# Side-chain substitutions in a nanobody against a dioxygenase ferredoxin

The target is the ferredoxin subunit of a naphthalene 1,2-dioxygenase system from Hyphomicrobiales, and the binder is a 119-residue nanobody.

Target sequence: MADWVEACAVDDVEEEDVIRFDHGGRTFAVYRSPDDEFFATDGFCTHEKAHLADGLVMDDIIECPKHNGRFNYKTGQAKGAPVCVNLVTYPVKVAAGKVLIQIG

Starting nanobody: QVQLVESGGGLVQPGGSLRLSCAASGFILGDLYSYWVRQAPGKGPEWLSHMKRGSDRTKYTDSVKGRFTISRDNAKNTLYLQMNSLKPDDTAVYYCVANDVDNDLTDYWGQGTQVTVSS

Predicted starting complex, target first:
Amino acid sequence: MADWVEACAVDDVEEEDVIRFDHGGRTFAVYRSPDDEFFATDGFCTHEKAHLADGLVMDDIIECPKHNGRFNYKTGQAKGAPVCVNLVTYPVKVAAGKVLIQIG
Amino acid sequence: QVQLVESGGGLVQPGGSLRLSCAASGFILGDLYSYWVRQAPGKGPEWLSHMKRGSDRTKYTDSVKGRFTISRDNAKNTLYLQMNSLKPDDTAVYYCVANDVDNDLTDYWGQGTQVTVSS
């Protein structure tokens, strides 16, 4: 079983926003939905090496800052051109005011 | 029918200022996600700043943070971009964009307005 890693405090992410989290030479994006739920994906867009934490969160969508690529950050689903490869997502939980992600 | 019309572009010297306007019709601007995108010759689109639906929350890309200010006048149904301390690298066509996430992520784009920063 992969261990849970503390990514941030819940208040580190504004509602309907995203932050960068780096761990072990890898980079991730951590999202807070408008419904106050937390999600995590790989940090880089699958089309270009642009970091999704620099992008725009619109409801359940993350838009890549460089090429308008869009993904559902809850499922990782690519939402059309120019992107066609889904994001990897990671399990998330909130405990004691902290956001934890499960990295394998 | 949704329409966005940009205005306020032009030629300006380095260090100067411009204010872009984007008049929206056919929808309430504050109900959608609104943002400014620019496209310089030979480059892909670069979104600069956005304003969340239903709020005054804003976000800026690093290249314009501190120099550009997005705002919305709900009574006039108009989006603005105040651009200060302009640099030659800011030369581009500037587009107003509104996204309706509730309608299949439909984007509405204006025609664009040219901004040229040159001495």
């Amino acid at each position: 079983m992969a261990d849970w890693v503390e990514a941030c405090a819940v208040d580190d992410v504004e509602e309907e926003d995203v932050i960068r989290f780096d761990h072990g030479g890898r980079t991730f994006a951590v999202y807070r939905s408008p419904d106050d739920e937390f999600f995590a994906t790989d940090g880089f867009c699958t089309h270009e090496k642009a970091h999704l934490a620099d992008g725009l969160v619109m409801d359940d969508i993350i838009e890549c800052p460089k090429h308008n690529g869009r993904f559902n950050y809850k499922t990782g689903q690519a939402k059309g051109a120019p992107v066609c490869v889904n994001l990897v997502t990671y399990p998330v939980k909130v405990a004691a005011g902290k956001v934890l992600i499960q990295i394998g | 029918q949704v329409q966005l019309v940009e205005s306020g572009g032009g030629l300006v010297q380095p260090g100067g200022s411009l204010r872009l306007s984007c008049a929206a019709s056919g929808f309430i601007l504050g109900d959608l996600y609104s943002y400014w995108v620019r496209q310089a010759p030979g480059k892909g689109p670069e979104w600069l700043s956005h304003m969340k639906r239903g709020s005054d929350r804003t976000k800026y890309t690093d290249s314009v943070k501190g120099r550009f200010t997005i705002s919305r006048d709900n009574a006039k149904n108009t989006l603005y971009l105040q651009m200060n301390s302009l640099k030659p690298d800011d030369t581009a066509v500037y587009y107003c964009v509104a996204n309706d996430v509730d309608n299949d992520l439909t984007d509405y784009w204006g025609q664009g307005t040219q901004v040229t920063v040159s001495s």

Numbering runs sequentially along each chain, not by an antibody scheme. All structures and outcomes here come from computation, and none is measured.

The starting design sits over target Leu56, Met58 and Ile61, hydrophobic strand residues with acidic neighbours. In CDR1, Tyr33 lies against target Glu16 and Met58, while Tyr35 hydrogen-bonds to target Glu63 and Arg70. From CDR2, Lys52, Arg57 and Lys59 reach the target's acidic Glu15–Asp17 stretch. CDR3 covers target Met58 and Ile61, and its Asp107 pairs with target Arg70. Framework Trp47 rests near target Asp54.

Each mutant is made from, and compared with, the best design so far, called the reference.

## Around target Met58 and the acidic stretch

The Arg57Lys/Asn99Ile mutant is predicted to bind more tightly than the starting design. In CDR2, Lys57 only grazes target Glu15, whose backbone Arg57 hydrogen-bonded. In CDR3, Ile99 lies against target Met58 as Asn99 did, while binder Val101 loses that contact. A hydrocarbon side chain plausibly suits methionine better than an amide does, but neither substitution is tested alone. Both enter the reference.

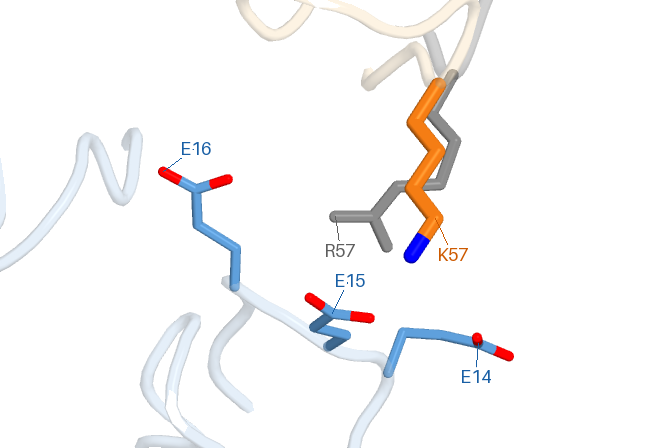
Arg57Lys beside target Glu14, Glu15 and Glu16, with the old side chain gray, the new one orange and target residues blue. In every panel, a dashed line is a polar contact in that particular model; a bond that most other predictions lack is treated as absent in the text.

Tyr33Thr/Ile99Leu seems, in the prediction, to diminish affinity. Tyr33 hydrogen-bonds to target Glu16 and the backbone of target Asp59. The shorter Thr33 makes neither bond and touches only target Leu56 and Met58. Leu99 stays on target Met58 and also reaches Arg70. The missing tyrosine bonds are a likely cost, and the reference is unchanged.

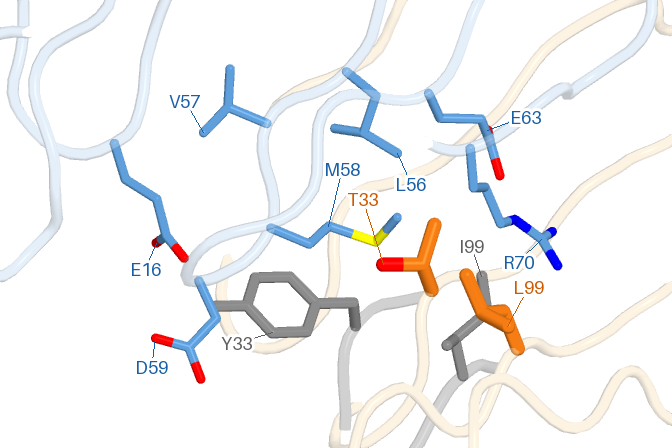
Tyr33Thr/Ile99Leu with target Glu16, Leu56, Met58, Asp59 and Arg70.

Ile99Leu alone comes out as a neutral change in computed binding. Leucine again covers target Met58 and extends to Arg70, so either isomer appears to serve here. This points to Thr33 as the source of the previous loss. The reference keeps Ile99.

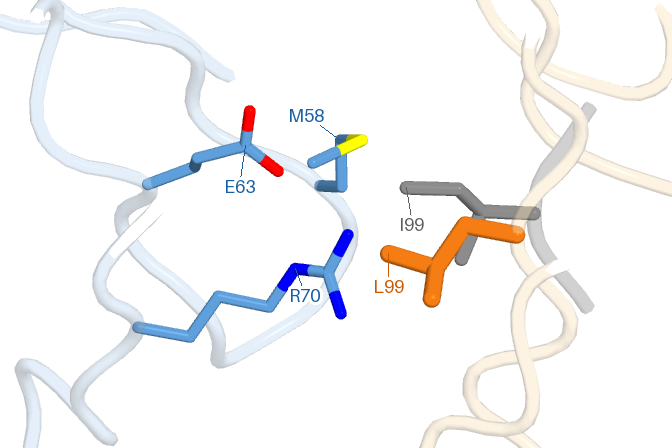
Ile99Leu near target Met58, Glu63 and Arg70.

## Facing target Glu63

Tyr35Arg is a large predicted gain for binding. Tyr35 rested on target Leu56 and hydrogen-bonded to Glu63 and Arg70. Arg35 instead forms a salt bridge with target Glu63, which apparently outweighs the nearby positive charge of target Arg70. Its neighbours also adjust: binder His50 now touches target Met58, and binder Lys59 touches target Leu56. Arg35 joins the reference.

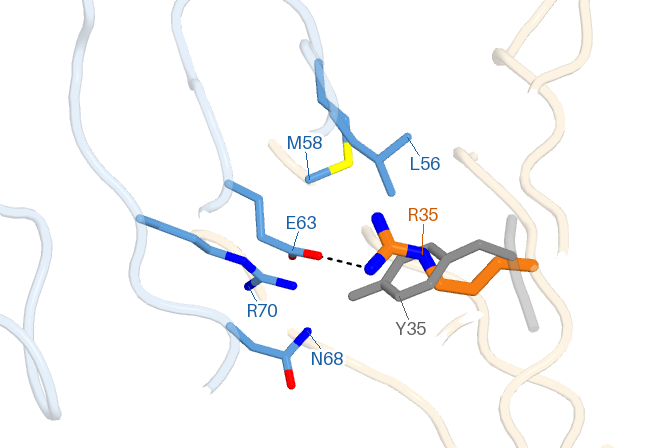
Tyr35Arg among target Leu56, Met58, Glu63, Asn68 and Arg70.

The Arg35Leu mutant is expected to bind far less tightly than the reference. Leucine settles against target Leu56 and removes the like-charge pairing with Arg70, but it cannot form the salt bridge to Glu63. Hydrophobic contact seems a poor replacement for that charge pair, and Arg35 stays.

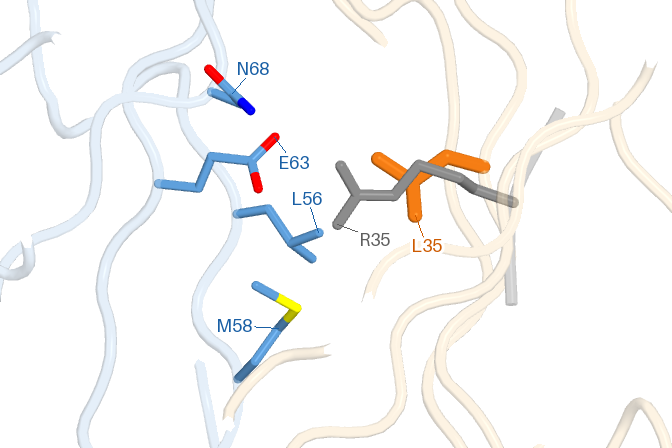
Arg35Leu near target Leu56, Met58, Glu63 and Asn68.

Arg35Tyr/Leu105Phe appears to cut modelled affinity sharply. The pose shifts, and the restored tyrosine hydrogen-bonds to target Glu63 and Asn68 in place of the salt bridge. In CDR3, Phe105 keeps leucine's contact with target Ile61 and its backbone bond to Arg70, but trades side-chain contact with Arg70 and Lys79 for Met58. Given the earlier single substitutions, losing Arg35 probably explains much of the drop. Neither change is kept.

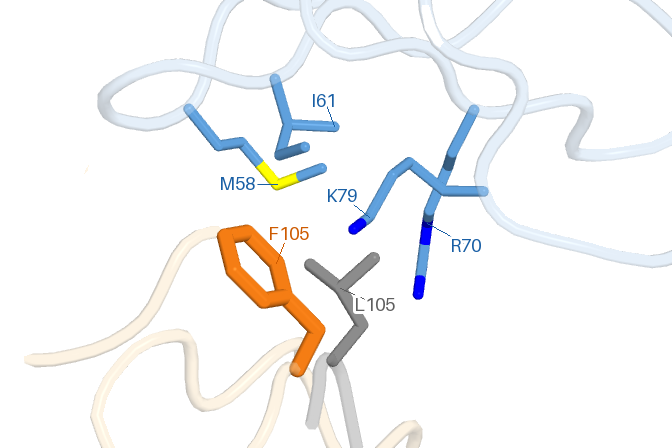
Leu105Phe with target Met58, Ile61, Arg70 and Lys79.

## Between target Glu16 and Asp59

In summary, Tyr33Asp is a major predicted setback. Asp33 still touches target Met58 but loses the tyrosine's hydrogen bonds and its packing against Glu16. It also brings a negative charge toward target Glu16 and Asp59, which probably adds repulsion. Tyr33 remains.

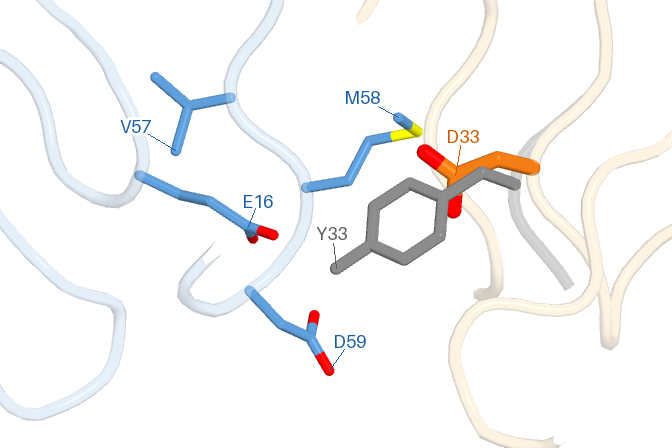
Tyr33Asp near target Glu16, Val57, Met58 and Asp59.

Tyr33Lys is a heavy loss for computed binding. A positive charge might seem suited to these acidic neighbours, yet the prediction yields no reliable placement for the complex, so the lysine's contacts cannot be read. A flexible chain may be unable to replace the ring lying against target Glu16 and Met58. The reference stands.

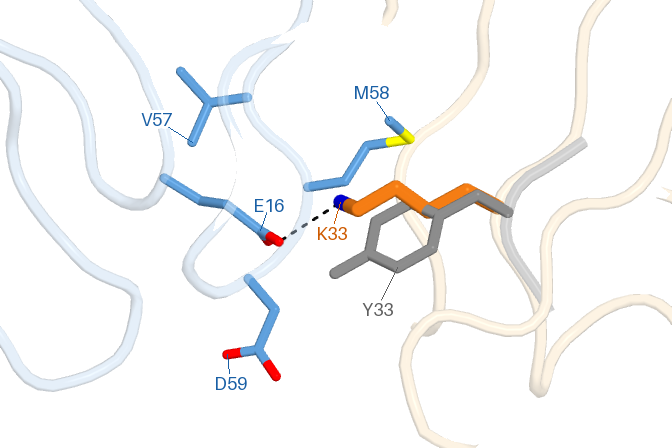
Tyr33Lys with target Glu16, Val57, Met58 and Asp59.

## Target Arg70 and the strand beside it

The Ile99Val/Asp107Ser mutant is predicted to bind less tightly than the reference. Val99 still touches target Met58, though it is a carbon smaller. In CDR3, Ser107 offers target Arg70 a neutral hydrogen bond where Asp107 made a salt bridge. Either reduced packing or the lost charge pair could be responsible, and both substitutions are dropped.

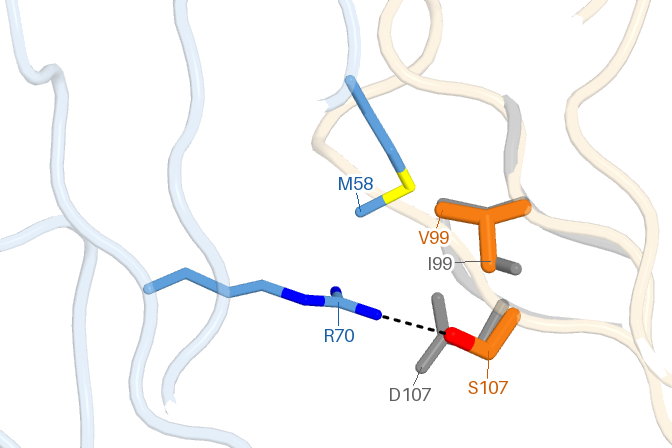
Ile99Val/Asp107Ser beside target Met58 and Arg70.

Arg35Asn/His50Val seems to diminish predicted affinity greatly. Asn35 is short and uncharged, and it merely brushes target Leu56, with no bridge to Glu63. In CDR2, Val50 retains the histidine's contact with target Leu56 but not with Met58. The result fits the other losses of Arg35, so the valine's share is unknown. Neither is carried forward.

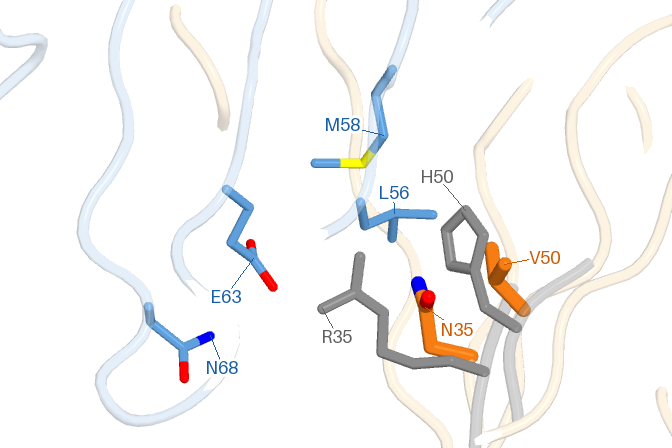
Arg35Asn/His50Val with target Leu56, Met58, Glu63 and Asn68.

## The nanobody's CDR1 and CDR3 loops

Ile28Thr amounts to a neutral change in the prediction. Neither side chain at this CDR1 position makes steady contact with the target, which probably explains why swapping a hydrophobic group for a polar one matters so little. The reference retains Ile28.

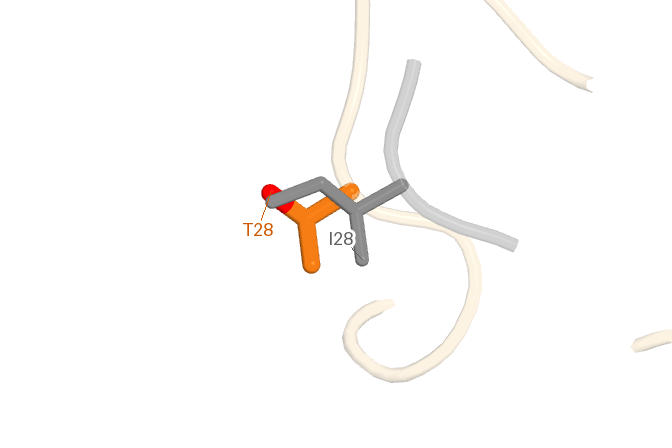
Ile28Thr, with no target residue close enough to be drawn.

Ile99Val/Leu105Phe is a loss for modelled binding. Val99 remains on target Met58. Phe105 holds target Ile61 and the backbone bond to Arg70, but gives up leucine's packing against Arg70 and Lys79. Elsewhere, the salt bridge from binder Arg53 to target Asp59 disappears. The rigid ring may fit less well than leucine, although Val99 appears in both this and an earlier weaker mutant and could contribute. The reference is unchanged.

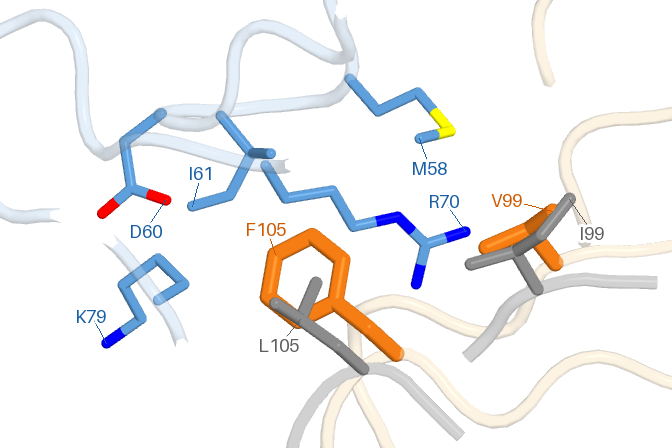
Leu105Phe/Ile99Val near target Met58, Asp60, Ile61, Arg70 and Lys79.

## CDR1 and CDR2 along the acidic side

The Tyr33Met/Ile99Asn mutant is expected to bind much less tightly than the reference. Met33 lies on target Leu56 and Met58 but has no hydroxyl for Glu16 or the Asp59 backbone. Asn99 returns a polar amide to target Met58. Both changes could hurt, and the first fits the pattern of earlier Tyr33 replacements. Neither is retained.

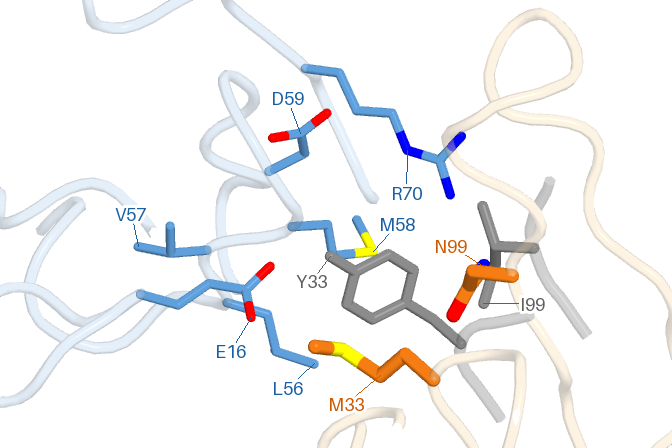
Tyr33Met/Ile99Asn with target Glu16, Leu56, Met58, Asp59 and Arg70.

Tyr33Val/Arg53Ile appears to weaken computed affinity severely. Val33 keeps only the contact with target Met58. In CDR2, Arg53 formed a salt bridge with target Asp59, whereas Ile53 has no lasting partner. Target Asp59 thus loses bonds to both its backbone and its side chain, though the separate costs are unresolved. The reference stays as it is.

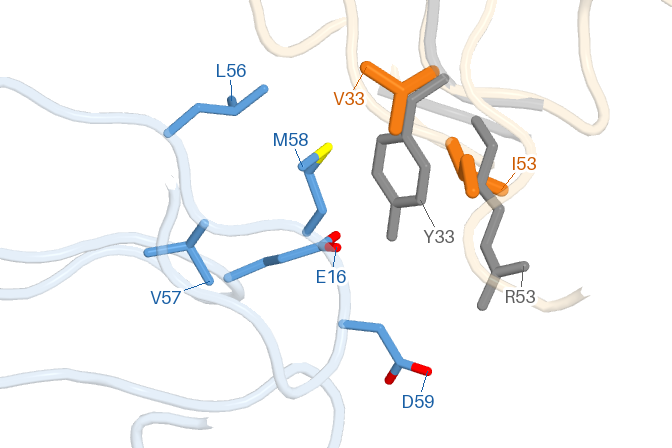
Tyr33Val/Arg53Ile near target Glu16, Leu56, Met58 and Asp59.

The predicted verdict on Tyr33Arg/Lys59Ala is a large setback. Arg33 forms salt bridges with target Glu16 and Asp59 but lacks the ring's packing against Glu16 and Met58. Binder Ala59 loses the lysine's bridge to target Asp17 and hardly reaches Leu56, although binder Lys52 now pairs with Asp17. The new charge pairs evidently do not repay the combined losses, and both substitutions are set aside.

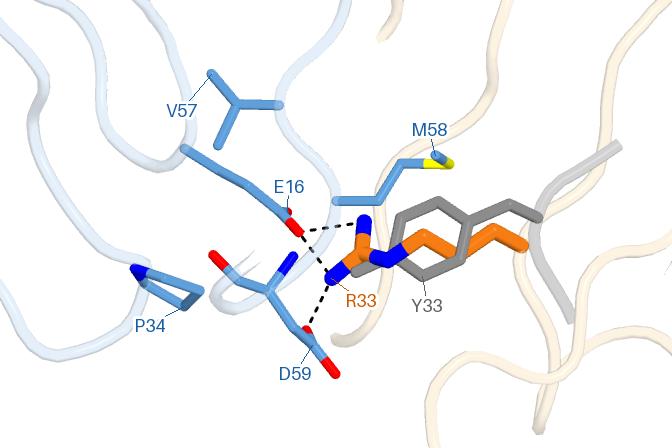
Tyr33Arg with target Glu16, Val57, Met58 and Asp59.

Lys52His/Gly54Asn is a predicted gain for binding. His52 hydrogen-bonds to target Glu16 and rests against it, giving up the lysine's salt bridge there and its bonds to the Glu15 and Glu16 backbone. Binder position 54 has no steady target contact as either glycine or asparagine. Meanwhile binder Lys57 gains salt bridges with target Glu14 and Asp17. The pair may help by letting CDR2 settle differently, but neither substitution can be credited alone. Both enter the reference.

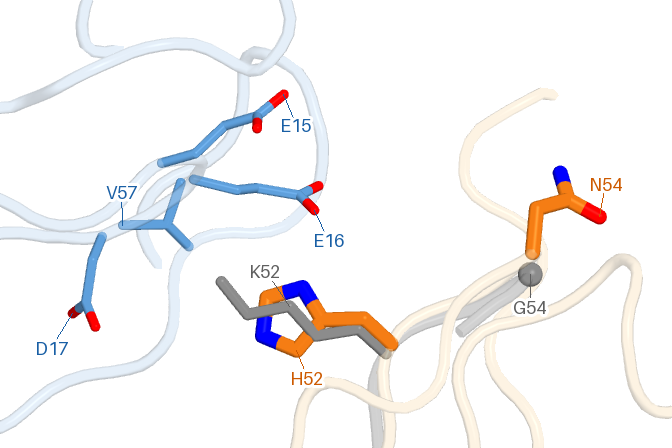
Lys52His/Gly54Asn beside target Glu15, Glu16, Asp17 and Val57.

## The resulting design and what the target favors

This last mutant is the best overall, carrying Tyr35Arg, Lys52His, Gly54Asn, Arg57Lys and Asn99Ile. It is predicted to bind far more tightly than the starting design, with a confidently modelled interface.

Final nanobody: QVQLVESGGGLVQPGGSLRLSCAASGFILGDLYSRWVRQAPGKGPEWLSHMHRNSDKTKYTDSVKGRFTISRDNAKNTLYLQMNSLKPDDTAVYYCVAIDVDNDLTDYWGQGTQVTVSS

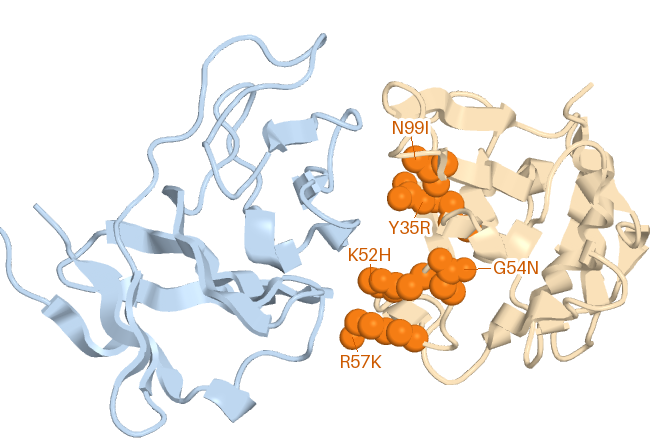
The whole final complex, with the target pale blue, the binder pale orange and side chains that differ from the start as orange spheres.

The predictions favor a binder that covers the target's hydrophobic strand residues and meets the surrounding charges at particular positions. The clearest preferences are Arg35, which pairs with target Glu63, and Tyr33, which combines ring packing on target Glu16 and Met58 with hydrogen bonds to Glu16 and the Asp59 backbone. Every mutant that removes either from the reference fares worse, even when position 33 receives a positive charge.

The remaining preferences rest largely on paired substitutions and are less certain. Over target Met58, binder position 99 takes isoleucine or leucine about equally well. Binder His50 covers target Leu56 and Met58, and Leu105 lies across target Ile61, Arg70 and Lys79. In CDR2, the favored arrangement has His52 against target Glu16, Arg53 paired with target Asp59, Lys57 with target Glu14 and Asp17, and Lys59 also with Asp17. Binder Asp107 supplies the opposite charge for target Arg70.

The predictions argue against replacing Tyr33 or placing a neutral side chain at position 35. More tentatively, they discourage valine at 99, phenylalanine at 105 and removing the binder's peripheral salt bridges.